The starting design was a 91-residue minibinder directed at a membrane protein from Bacillota, of which the sequence here may be a single domain.

Target: MTTITGGLAGIPGFVGFGSSAPGLVDLGATIDLTGAAATNLNFAYSVPRDGTITSIAAYFSTTAALSLVGSTITITAQLYSSTTPDNTFSPVAGTAVTLAPALTGILSVGTISNAILTGLAIPVTAQTRLLMVFSATAAGLTLINTVAGYASAGVVIS

Starting design: GNYKYIHVHFLKFGPDGVKSWMMEIEYKEDVDAEEILRKLLEFQKENPDLKPESKKDVEKFAKKFAKFIEEKNPDLEAKAKGNVVYVRKKQ

The binder laid its first strand alongside a target strand. Backbone hydrogen bonds joined binder Tyr5, His7, His9, Leu11 and Phe13 to target Ile157, Val155, Ala153, Ala151 and Gly149, respectively. The binder's first helix covered the adjoining sheet surface, with its Leu37 lying among target Ser55, Ile56, Ala57, Ile116, Gly154 and Val156, and the following loop reached target Tyr150. All structures and effects described here came from computational prediction, not measurement. Each variant was built on, and compared with, the best design so far, called the reference.

The first variant, Lys12Tyr with Leu37Thr, likely disfavored complex formation, and by a large predicted margin. Binder Lys12 had rested on target Tyr150, and Leu37 had seated the helix on the sheet. The variant could not be placed reliably on the target, so there were no new contacts to read. A small, polar threonine may have filled the leucine's largely nonpolar site poorly, but the two mutations were not separated.

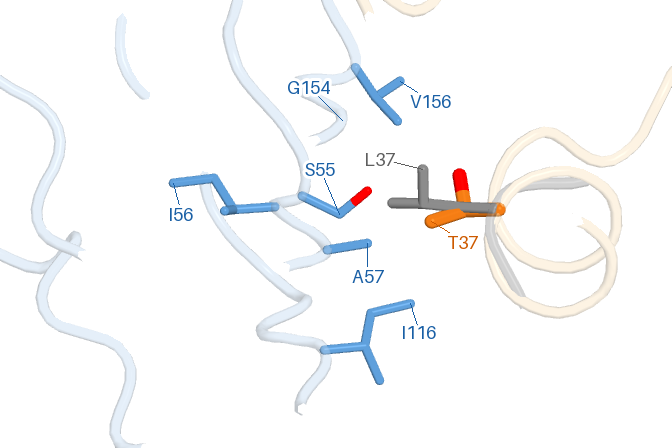
Binder Leu37Thr, with the old side chain in gray, the new one in orange, and target residues including Ile56, Ala57, Ile116 and Val156 in blue. Dashes in these pictures mark polar contacts in a single prediction; the text counts only contacts that most of the models share.

His7Ile with Phe10Trp made predicted binding weaker. Both first-strand positions kept their target partners: residue 7 had Tyr45 and the Val155 backbone, now adding Ile157, and residue 10 had Tyr150 and Ser152. Elsewhere, binder Leu11 traded target Val15 for Phe43, and binder Glu24 gained a hydrogen bond to target Tyr45. These contacts did not explain the decline.

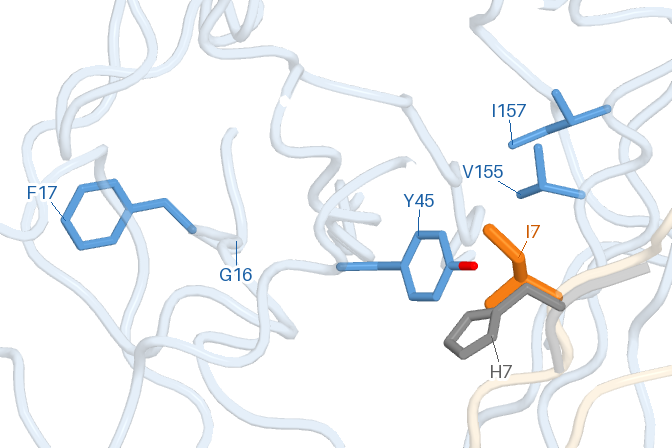
Binder His7Ile near target Tyr45, Val155 and Ile157.

Predicted binding after His9Gln was about the same. The glutamine preserved the strand pairing with target Ala153 and added a hydrogen bond to the backbone of target Phe43. A new hydrogen bond often buys little, because both partners must give up bonds to water. The reference did not change.

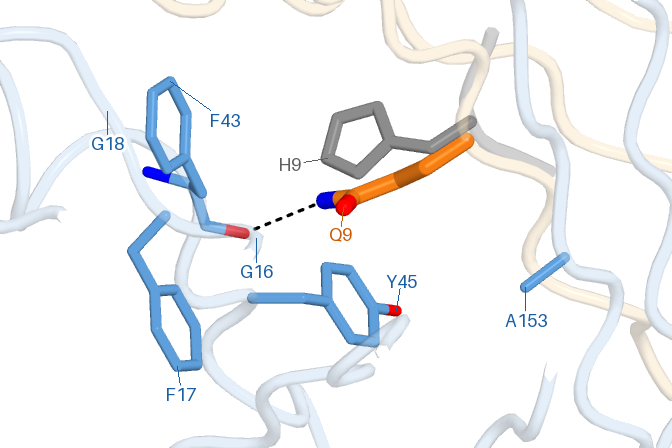
Binder His9Gln beside target Phe43, Tyr45 and Ala153.

His7Val seemed not to matter for modelled binding. Like histidine, valine lay against target Tyr45 and paired with the Val155 backbone, suggesting that the imidazole ring was dispensable here. The mutation was not kept.

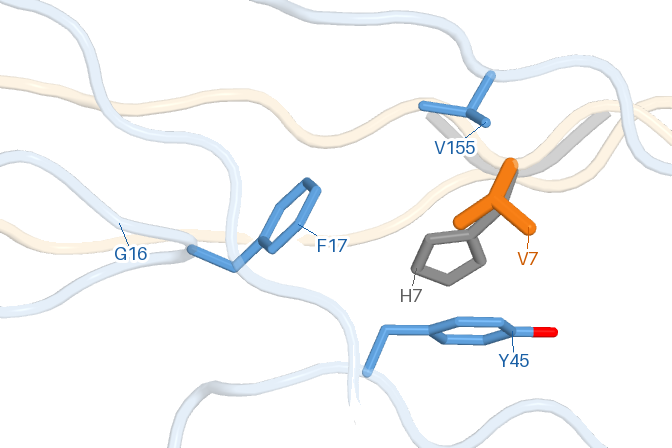
Binder His7Val with target Gly16, Phe17, Tyr45 and Val155.

Against the reference, Ile6Val was predicted to give a poorer binder. Either residue at this first-strand position touched target Gly154 and Val156, so the partners alone did not show why. Valine is one carbon smaller, and it may have filled this nonpolar space less snugly.

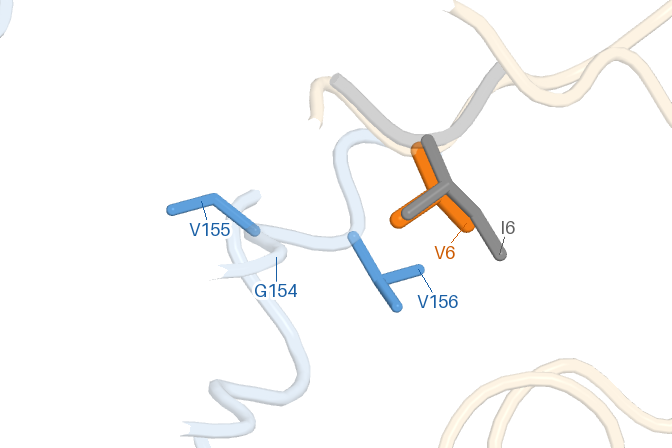
Binder Ile6Val opposite target Gly154, Val155 and Val156.

Leu11Tyr likely favored complex formation, according to the prediction, and the variant became the reference. Leucine had touched target Val15, whereas tyrosine met target Phe134, Ala151 and Ser152 while retaining the backbone bond to Ala151. The larger ring probably suited this site because it could reach an aromatic neighbor and spread over the small residues of the target strand.

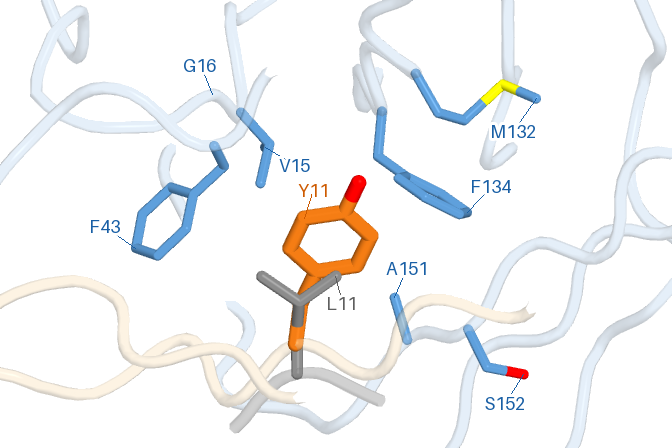
Binder Leu11Tyr among target Val15, Phe43, Met132, Phe134 and Ala151.

Ile6Gln made computed binding much weaker. Glutamine touched target Val155 and Val156 instead of Gly154 and Val156. Binder Ala33 lost target Val156 and binder Phe13 lost target Phe134, although binder His9 and Met22 gained target Tyr45. Taken with the valine result, this suggested that position 6 needed both sufficient bulk and nonpolar character, since an amide is costly to bury without a partner.

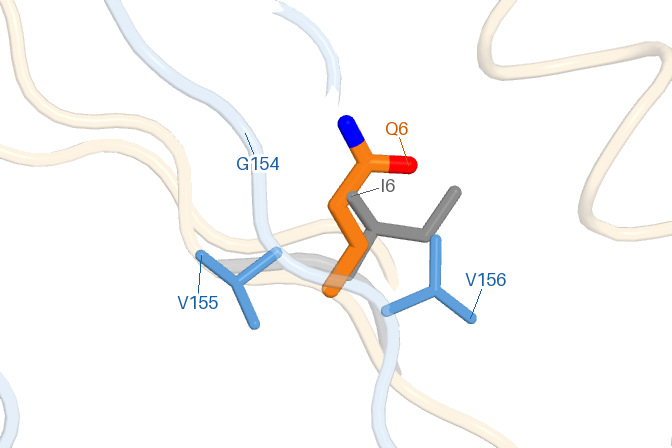
Binder Ile6Gln alongside target Gly154, Val155 and Val156.

Binding after Val8Thr was predicted to be far weaker. Valine, in the middle of the first strand, had only grazed target Ala153 and Gly154. Threonine sat against Gly154, and binder Phe13 gained target Gly13, so lost contacts were no obvious cause. The two side chains have nearly the same shape, which pointed to the cost of enclosing a hydroxyl, either at the interface or within the binder's own fold.

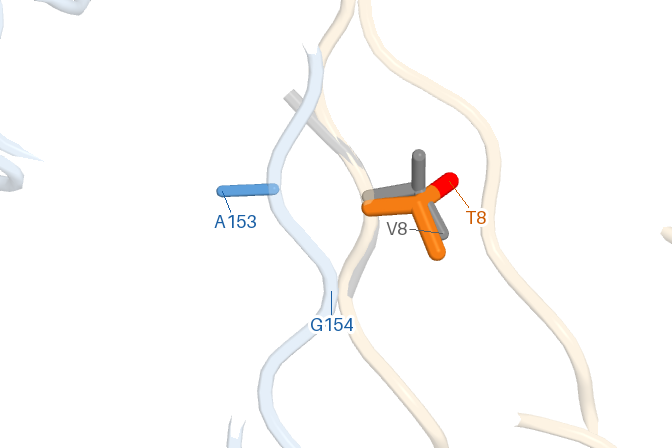
Binder Val8Thr next to target Ala153 and Gly154.

His9Tyr with Phe13Gln seemed to hurt predicted binding. Tyr9 kept the backbone bond to target Ala153 and added contact with target Tyr45. Phe13 had nestled among target Val15, Phe134, Gly149 and Ala151 and paired with the Gly149 backbone, but Gln13 held no lasting contact. At the strand's other end, binder Tyr3 lost its hydrogen bond to target Arg49, and binder Tyr5 left target Tyr45. Losing an aromatic anchor was a plausible cause, though neither mutation was tried alone.

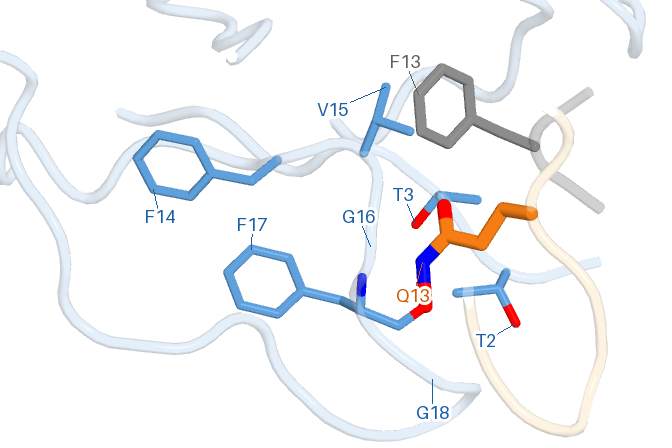
Binder Phe13Gln near target Thr2, Thr3, Phe14 and Val15.

Compared with the reference, His9Gln with Lys51Met was predicted to yield a better binder, and both mutations were carried forward. Position 9 simply kept its backbone bond to target Ala153. In the binder loop, Lys51 had touched target Tyr150, while Met51 touched both Tyr150 and Tyr59. Methionine's flexible, uncharged chain fits well against aromatic rings. Because His9Gln alone had been neutral, Lys51Met was the likelier contributor, although that earlier comparison used a different reference.

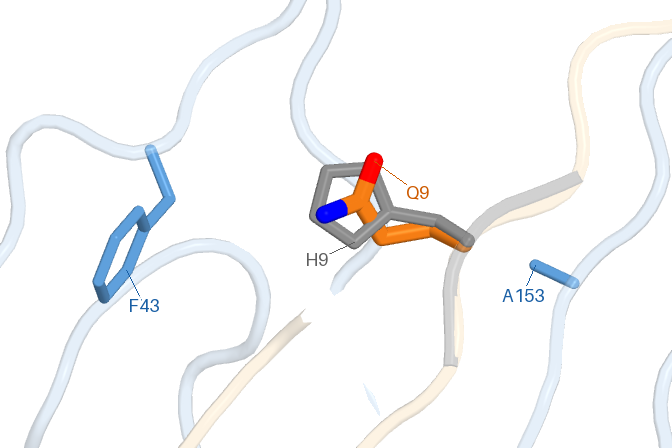
Binder His9Gln with target Phe43 and Ala153.

Tyr5Ile likely favored formation of the modelled complex, and it too entered the reference. Tyrosine had contacted target Tyr45, Pro48, Arg49 and Ile157, while isoleucine kept only Pro48 and the backbone bond to Ile157. The contacts therefore did not account for the gain. Beta-branched residues favor strand geometry, so isoleucine may have steadied this end of the pairing.

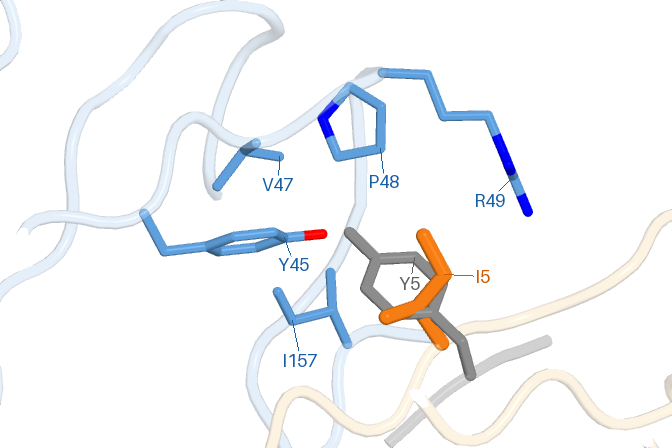
Binder Tyr5Ile among target Tyr45, Pro48, Arg49 and Ile157.

His7Asp with Pro15Glu was expected to make binding weaker. Asp7 retained target Tyr45 and the Val155 backbone bond. In the binder loop, Pro15 had brushed target Met1, and Glu15 found no regular partner. Binder Phe13 gained target Met1, and binder Glu34 formed a hydrogen bond to target Ser55. The contacts left the result unexplained, but aspartate is a poor strand former, and removing proline can loosen a loop.

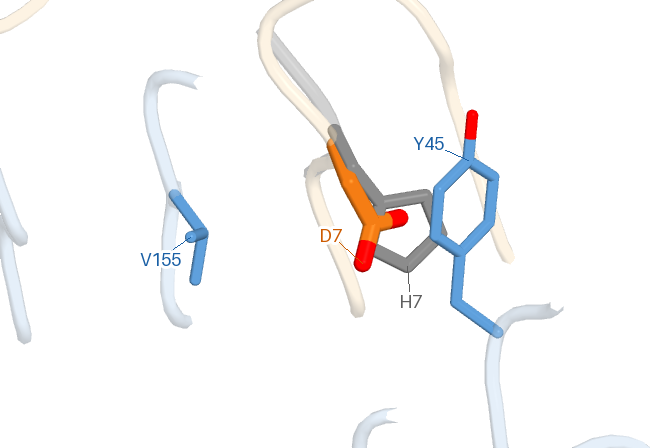
Binder His7Asp beside target Tyr45 and Val155.

Computed binding after Val18Glu with Tyr27Phe was weaker. Both lay in the binder's second strand. Val18 had rested on target Phe43, whereas glutamate only skimmed it and the target stretch around Phe14 and Phe17. Tyr27 had lightly touched target Val156 through Ser158, and phenylalanine made no consistent contact. Binder Lys45 also lost target Ile112. A charge may have been unwelcome on that aromatic patch, but the missing tyrosine hydroxyl could also have mattered.

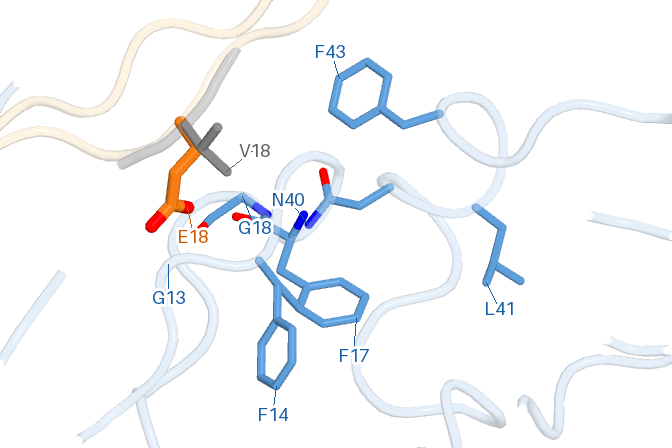
Binder Val18Glu near target Gly13, Phe14, Phe17 and Phe43.

Val8Phe seemed to hurt binding in the prediction. Where valine had made only glancing contact, the ring pressed on target Ser152, Ala153 and Gly154. However, binder Leu37 lost target Ile56 and Gly154, and binder Met22 lost target Tyr45, as though the extra bulk had pushed other parts of the binder aside. Together with Val8Thr, this suggested a site suited to something both small and nonpolar.

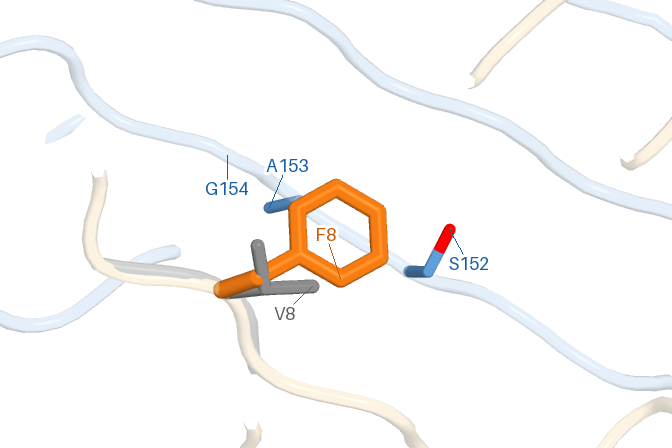
Binder Val8Phe opposite target Ser152, Ala153 and Gly154.

Against the reference, Lys12Arg was predicted to leave binding essentially unchanged, and it was not adopted. Both long, positively charged side chains lay on target Tyr150, so they probably served the same role against its ring.

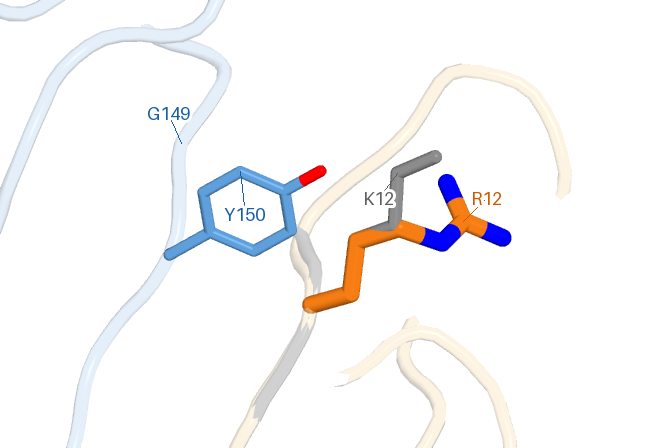
Binder Lys12Arg next to target Gly149 and Tyr150.

The best design overall carried Tyr5Ile, His9Gln, Leu11Tyr and Lys51Met. It was predicted to bind far better than the starting design, and its interface was modelled with confidence.

Final design: GNYKIIHVQFYKFGPDGVKSWMMEIEYKEDVDAEEILRKLLEFQKENPDLMPESKKDVEKFAKKFAKFIEEKNPDLEAKAKGNVVYVRKKQ

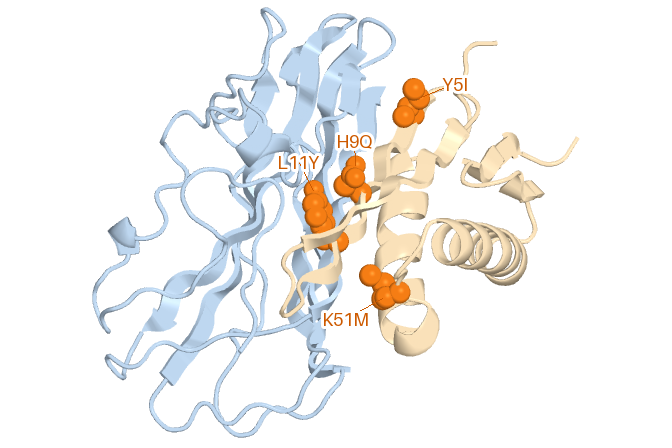
The whole final complex, with the target in pale blue, the binder in pale orange, and the side chains that differ from the start as orange spheres.

For this target, the predictions favored a binder strand that paired with the target backbone from Gly149 to Ile157 through binder positions 5, 7, 9, 11 and 13. At one end, they preferred isoleucine to tyrosine at position 5, against target Pro48. At the other, they favored aromatic rings. In the final model, binder Tyr11 touched target Gly6, Phe43, Phe134 and Ala151 and hydrogen-bonded to the Met132 backbone, while binder Phe13 lay on target Ile4, Thr5, Gly6 and Ala151. Between the ends, they favored closely sized nonpolar residues, isoleucine at 6 and valine at 8, while positions 7, 9 and 12 tolerated valine, glutamine and arginine, respectively.

Around that strand, the favored design kept binder Leu37 on the target sheet and Val18 on target Phe43, and set Met51 against target Tyr59 and Tyr150. The evidence for these three, as for Phe13, came from paired mutations. The clearest things to avoid, by these predictions, were polar side chains at binder positions 6 and 8, followed by a smaller residue at 6 or a bulky ring at 8.